The target was DNA polymerase III subunit gamma/tau from Enterobacteriaceae.

Target sequence: MKRLHTLMLFLVFLFIGVSPDTNAATVNQTLKCDSKARAGQPGACPTTYELYEGDATYRAAIDKALNPVGLNGMFGEDGYMDGPDGGAYPVNINGTTWVEGGGCKAHACGWDYIVTLYNPKTHKVVGYYYNIDPGYLIWFGETGVHEFAYLVRDYVNKTN

Starting minibinder sequence: MKVDLNFEINGVKVLVDIEKVLVPILEEVKKKAIESGDPKLKSDIEELEDVIEFVEEKIKEKEQ

A model of the two together, with the target as the first chain:
């Protein structure tokens, strides 16, 4: 019977010095981001695309909320929402902190768009998708009255 | 108060008739909150009153 030679040398790891910097966007970065900082500067808010690609927990929460309502493939590489991205940023709604994000279809940002709220403590996602053709309004998730009212105001202001 | 947003307006040509869709939903949520008699819902009821007024003001602006 061959015994595995598990005498792996204890490699003395001299973790001296430089951790590789990753520039992957995270929810933690987004919670502390400065909406006035220019893109690419330290502390700038990521785009929703960058956050979706960079934060696996955020990405999983988005997919969990959108896939059951047929809205999979909104974000990420070659995602449907390929228009200008206004960023992901923290919002406070009646004392609860959410990360607001979303996207729009290129050349149709007033008529084909999605708004998401992500709760960094519960990992829940709520929001809505609007497309004027053929007249879809899809609401997803469960939340309180204050968050629902926030989303209604957002919808009304955007679509009239 | 919890609001379940898992609904959609499919198969209906309801384009943006906010008065026919959102205002009745908001009014029904408000009615249920009032009928509960729960004093913890005072802030929820006030928010619902405010958002209904906001939506109705926006409807008036469009009609001009």
């Amino acid at each position: 019977m061959k015994r595995l030679h598990t005498l792996m040398l204890f490699l003395v790891f001299l973790f001296i010095g430089v951790s590789p910097d990753t520039n992957a966007a995270t929810v933690n970065q987004t919670l502390k981001c400065d909406s006035k900082a220019r893109a690419g500067q330290p502390g700038a808010c990521p785009t929703t695309y960058e956050l979706y690609e960079g934060d696996a927990t955020y990405r999983a929460a988005i997919d969990k909320a959108l896939n059951p309502v047929g809205l999979n493939g909104m974000f990420g590489e070659d995602g449907y929402m390929d228009g200008p991205d206004g960023g992901a940023y923290p919002v406070n709604i009646n004392g609860t902190t959410w990360v607001e994000g979303g996207g729009c279809k290129a050349h149709a940002c007033g008529w084909d768009y999605i708004v998401t709220l992500y709760n960094p403590k519960t990992h829940k996602v709520v929001g809505y998708y609007y497309n004027i053709d053929p007249g879809y309004l899809i609401w997803f998730g469960e939340t309180g009255v204050h968050e629902f009212a926030y989303l209604v105001r957002d919808y009304v202001n955007k679509t009239n | 108060m919890k609001v379940d947003l898992n609904f959609e307006i499919n198969g209906v040509k309801v384009l943006v008739d906010i008065e026919k869709v959102l205002v009745p939903i908001l009014e029904e949520v408000k009615k249920k909150a009032i009928e509960s008699g729960d004093p913890k819902l005072k802030s929820d009821i006030e928010e619902l009153e405010d958002v209904i007024e906001f939506v109705e003001e926006k409807i008036k602006e469009k009609e001009q």

All structures and binding outcomes described here were predicted computationally, and none was measured.

The first candidate carried the binder swaps K2→R and V51→Y. K2, on the first strand, only grazed the target's E142 and T143, whereas V51, on the second helix, rested against the target's A149, V152 and R153. The modelled interface deteriorated sharply, and the starting design remained the template, the best design so far and the basis for further swaps. No reliable pose emerged. Tyrosine may have been too bulky between the two helices, although its effect was not separated from that of R2.

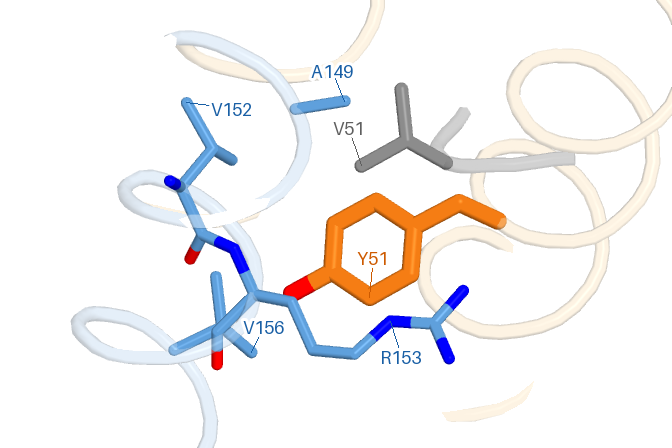
V51→Y beside target A149, V152, R153 and V156, with the old side chain in gray, the new one in orange and target residues in blue. The close-ups each come from a single predicted structure, whose polar contacts are dashed; the discussion ignores those that don't recur across predictions.

The next candidate combined M1→F, L22→Y and F54→N. M1 had touched target V145 and shared a backbone hydrogen bond with it, L22 on the first helix had met target Y155, and F54 on the second had covered target R153 and V156. This design was predicted to bind far more weakly. It could not be placed with confidence, so crowding at position 22 and lost nonpolar surface at position 54 were only possible explanations.

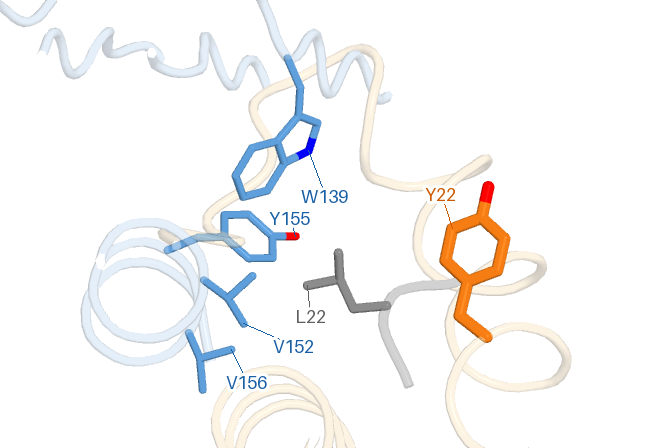
L22→Y overlaid on the template's pose, with target W139, V152, Y155 and V156.

D44→A was tested alone. This second-helix aspartate had lain against target V145 and hydrogen-bonded to target H146. The swap was predicted to be severely harmful and left no dependable pose. An alanine side chain cannot accept a hydrogen bond, which suggested that the link to the histidine helped to anchor the helix.

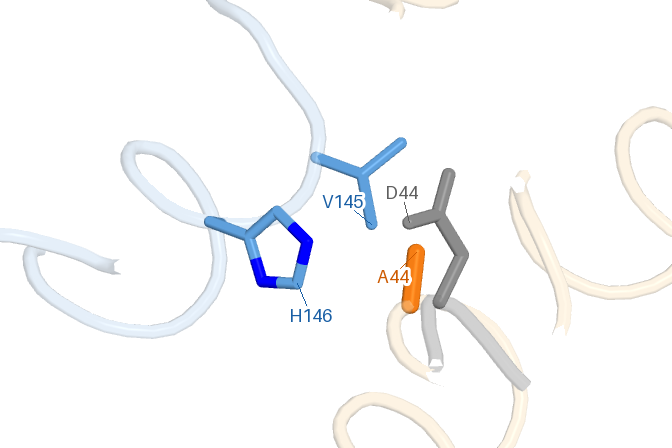
D44→A beside target V145 and H146.

P24→E altered a first-helix residue that had no lasting contact with the target. The candidate came out ahead in the prediction and became the template. E24 made no lasting contact either, but the pose shifted: binder V14, I18 and V21 reached target Y155, V152 and F148, respectively, while binder V3, L5 and F7 gave up some contacts. Proline lacks the amide hydrogen that helices use for backbone bonding, so its removal plausibly let this helix form more regularly.

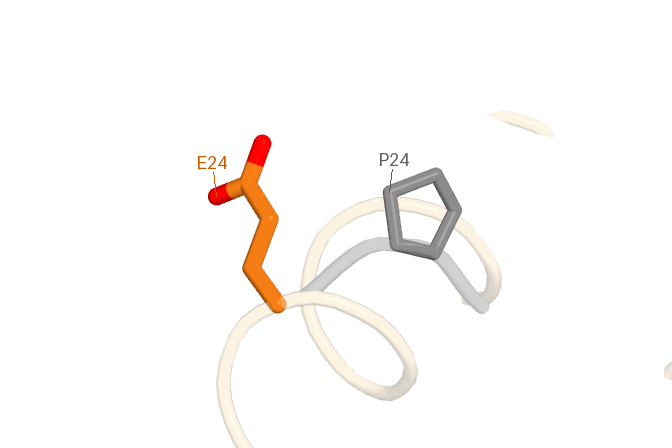
P24→E, with the earlier binder overlaid on the candidate's pose and no target residue near enough to draw.

E8→T and N10→S followed on the second strand, where E8 had just brushed target G135 and N10 had no steady partner. The prediction was essentially unchanged, and neither swap was kept. T8 formed a backbone hydrogen bond with target G135 and leaned on target Y136, while S10 stayed free. Threonine suits strands, but the added contacts brought no evident benefit.

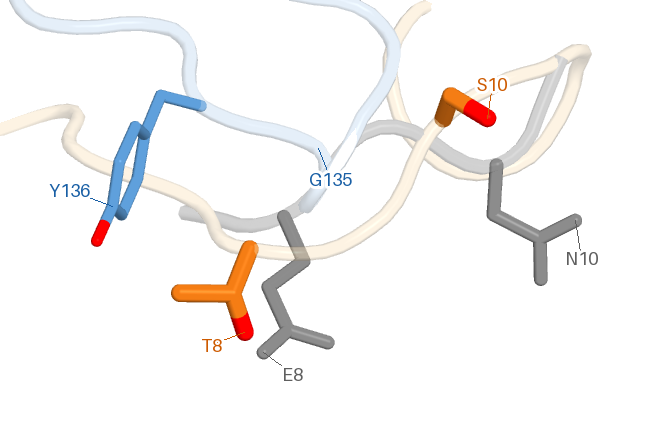
E8→T and N10→S near target G135 and Y136.

E19→Y on the first helix was paired with E56→K on the second; neither glutamate had engaged the target consistently. The modelled interface improved, and both swaps entered the template. Y19 lay against target Y155 and V156 and hydrogen-bonded to target T159 and the backbone of V156 and N160, whereas K56 found no partner. The pose moved again, restoring the backbone bond between binder V3 and target T143 and releasing the contacts recently gained by binder V14, I18 and V21. A ring with a polar tip seemed well suited to the end of the target helix, though the pair could not show which swap was responsible.

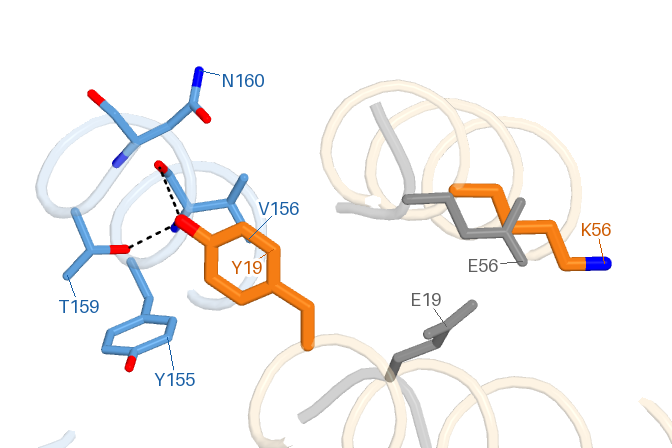
E19→Y and E56→K, with the earlier binder overlaid on the candidate's pose, and target Y155, V156, T159 and N160.

E8→T and N10→S were then applied to this template, in which E8 touched target I138 and N10 touched target Y136. They were predicted to be harmless but offered no gain, and were set aside. T8 and S10 kept the same partners, suggesting that these contacts did not require the original side chains.

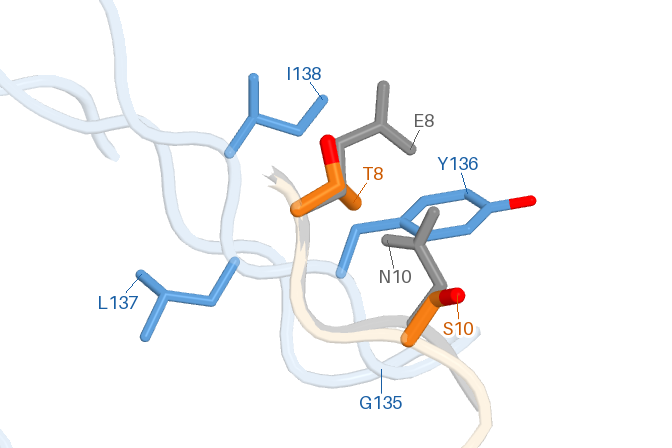
N10→S and E8→T along target G135, Y136, L137 and I138.

Y19→I replaced the tyrosine that reached target Y155, V156, T159 and N160. The candidate underperformed in silico, so Y19 stayed. Isoleucine retained only the contact with target V156 and made none of the hydrogen bonds. This single swap implied that hydrophobic character alone was insufficient here, and that the ring's reach, its hydroxyl or both mattered.

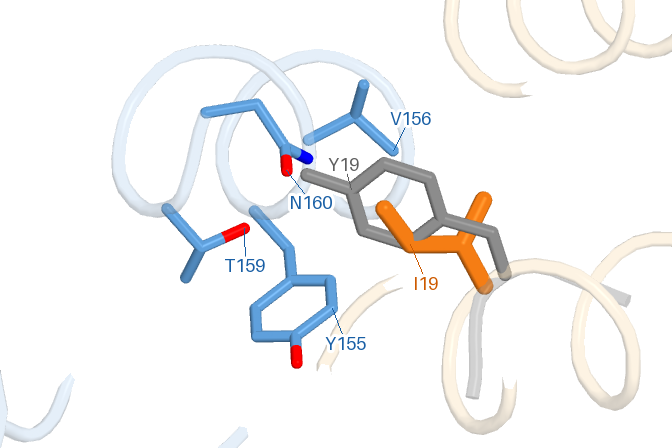
Y19→I beside target Y155, V156, T159 and N160.

L22→A and L48→E changed a leucine on each helix. L22 had nestled against target W139 and Y155, and L48 against target V145. The candidate fell far behind in the prediction. In an altered pose, A22 met target V152, E48 hydrogen-bonded to target H146 and touched A149, and binder M1 lost its hold on target V145. Shrinking one leucine and putting a charge in place of the other probably disrupted the nonpolar face, and new contacts elsewhere did not compensate.

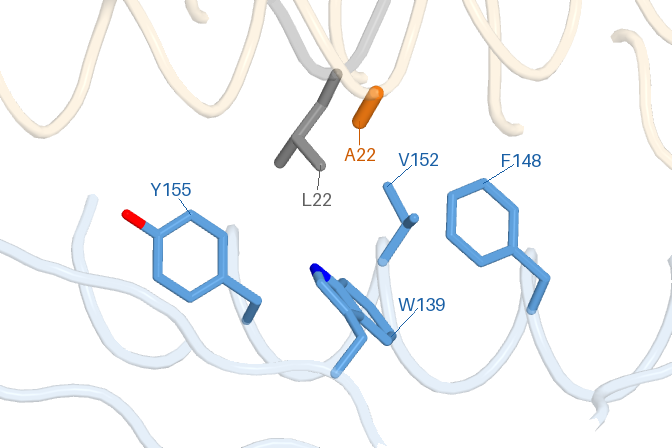
L22→A among target W139, F148, V152 and Y155.

E47→H and F54→I both lay on the second helix. E47 had contacted target V145, H146 and A149, with a hydrogen bond to H146 and a salt bridge to R153; F54 had rested on target R153 and V156. Binding was predicted to be weaker, and the template stood. H47 kept the hydrogen bond but not the salt bridge, I54 scarcely reached target R153, and binder Y19 lost its bonds to the target backbone. Both swaps withdrew support from the target arginine, so the missing charge, the missing ring or both could have been the cause.

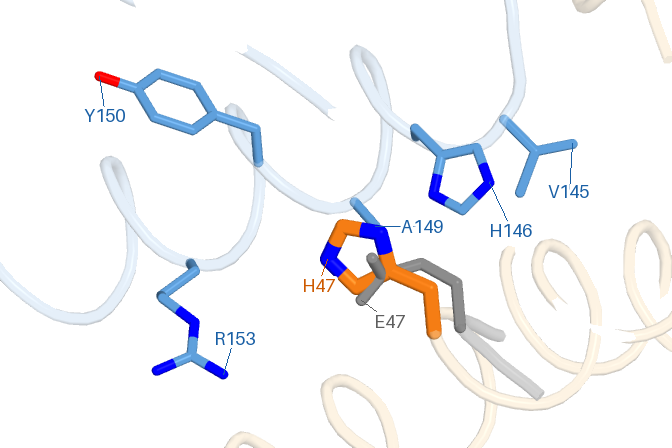
E47→H with target V145, H146, A149, Y150 and R153.

Another candidate introduced E8→K and N10→Y at the strand positions touching target I138 and Y136. It drew level with the template in silico and was not adopted. K8 and Y10 kept those respective neighbours. Tolerance of a reversed charge and a large ring suggested that both positions had room to spare.

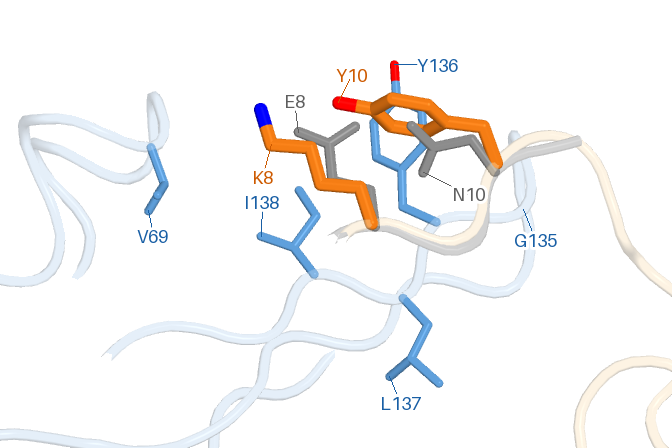
N10→Y and E8→K with target V69, G135, Y136, L137 and I138.

N10→S, made alone, shortened the side chain that lay against target Y136. The modelled interface neither improved nor deteriorated, and N10 remained. Serine still met the target's tyrosine, so size at this position appeared to matter little.

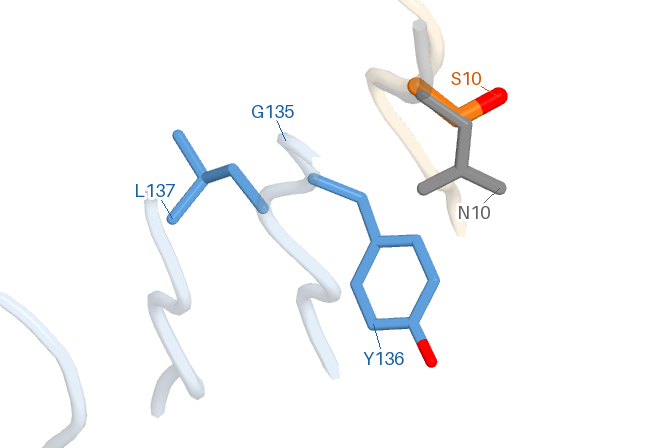
N10→S beside target G135, Y136 and L137.

E8→T and N10→S, at the contacts with target I138 and Y136, were next joined by K32→E, at a first-helix site with no regular target partner. Together they were predicted to be neutral and were not retained. T8 and S10 now only skimmed the target strand, and E32 remained unengaged. That these contacts loosened without apparent cost suggested that they contributed little.

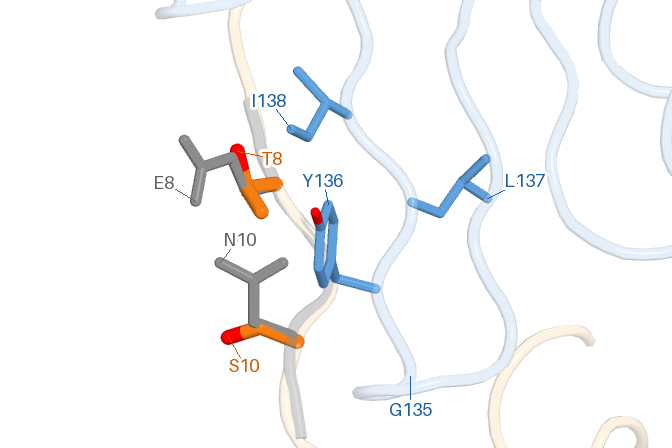
N10→S and E8→T opposite target G135, Y136, L137 and I138.

E8→T was also combined with V14→N in a loop and E35→D on the first helix. E8 had touched target I138, while the other two had no persistent target contact. This candidate outperformed the template in silico and replaced it. T8 only grazed target L137 and I138, and N14 and D35 found no steady partners, so the contacts did not explain the gain. No single swap could be credited.

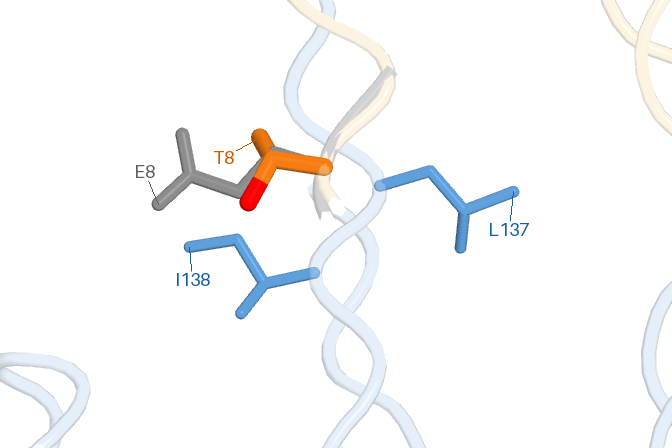
E8→T beside target L137 and I138.

K13→S changed a loop lysine that formed a salt bridge with target D133 and lay against target P134. The prediction hardly moved, and K13 was kept. Serine lost both contacts, while binder L5 gained one with target V126. The salt bridge may have been worth little, as is common when water competes for charged groups.

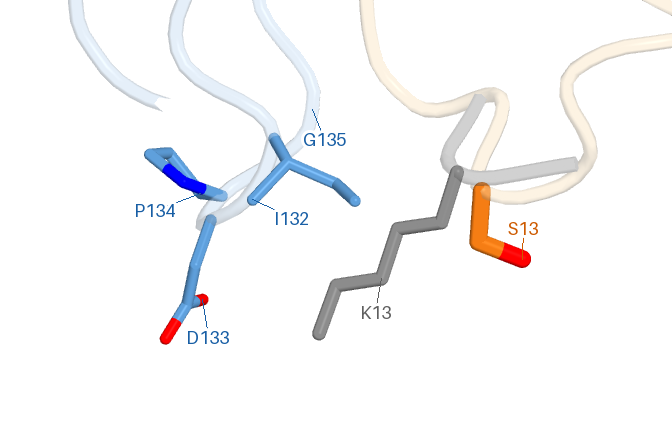
K13→S near target I132, D133, P134 and G135.

I9→M, N10→Y and F54→Y were made together. On the second strand, I9 had contacted target L137 and bonded to its backbone, and N10 had touched target Y136; F54 had covered target R153 and V156. Predicted binding was about the same, leaving the template in place. All these contacts survived, probably because backbone pairing tolerates different side chains, methionine remained nonpolar and tyrosine preserved the ring at position 54.

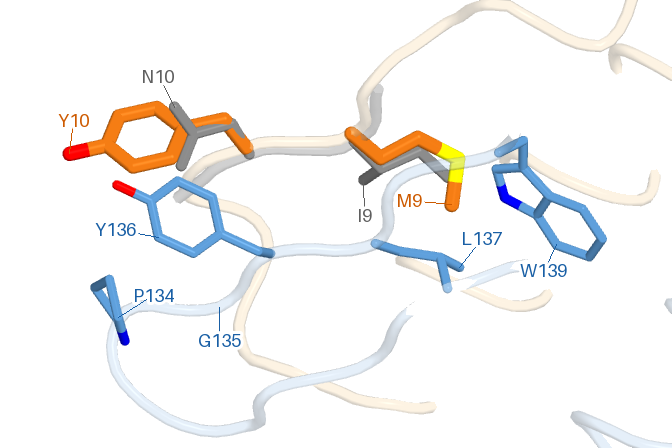
I9→M and N10→Y with target P134, G135, Y136, L137 and W139.

N10→E and V12→I changed the strand residue beside target Y136 and a loop residue that brushed target G135. The pair made no appreciable difference in silico and was not carried forward. E10 and I12 reproduced the earlier contacts, consistent with a permissive edge of the interface.

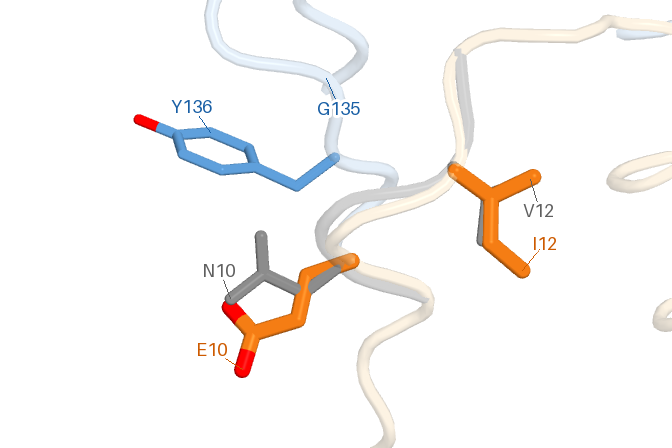
N10→E and V12→I beside target G135 and Y136.

The best design overall carried E8→T, V14→N, E19→Y, P24→E, E35→D and E56→K. It came out far ahead of the starting design in the prediction, with a confidently modelled interface.

Final minibinder sequence: MKVDLNFTINGVKNLVDIYKVLVEILEEVKKKAIDSGDPKLKSDIEELEDVIEFVKEKIKEKEQ

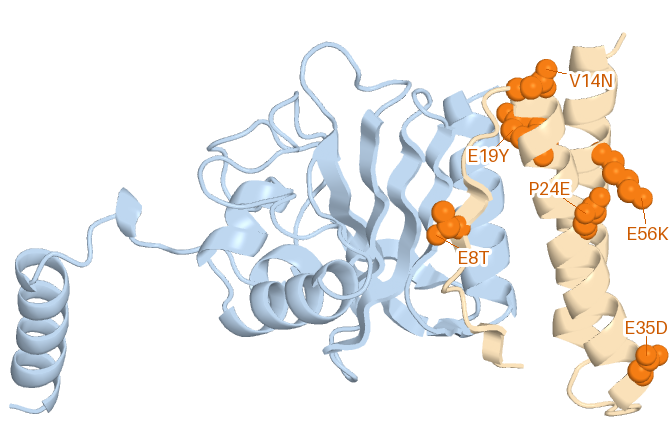
The whole final complex, with the target in pale blue, the binder in pale orange and side chains that differ from the start as orange spheres.

Taken together, the predictions favored a binder that paired its backbone with the target stretch from G135 to V145, using binder positions 1, 3, 5, 7, 9 and 11, and covered target W139, V145, F148, V152 and Y155 with nonpolar side chains. Single swaps supported aspartate at binder position 44, facing target H146, and tyrosine at 19, reaching the end of the target helix. Combined swaps pointed less directly to leucines at binder positions 22 and 48, a compact nonpolar residue at 51, and glutamate at 47 with an aromatic ring at 54 around target R153. Binder positions 8, 10 and 13 tolerated change. The predictions argued against proline at binder position 24 and against removing the hydrogen-bonding groups at 19 and 44. With less certainty about the individual swaps, they also disfavored resizing residue 22, enlarging residue 51 or placing a charge at 48.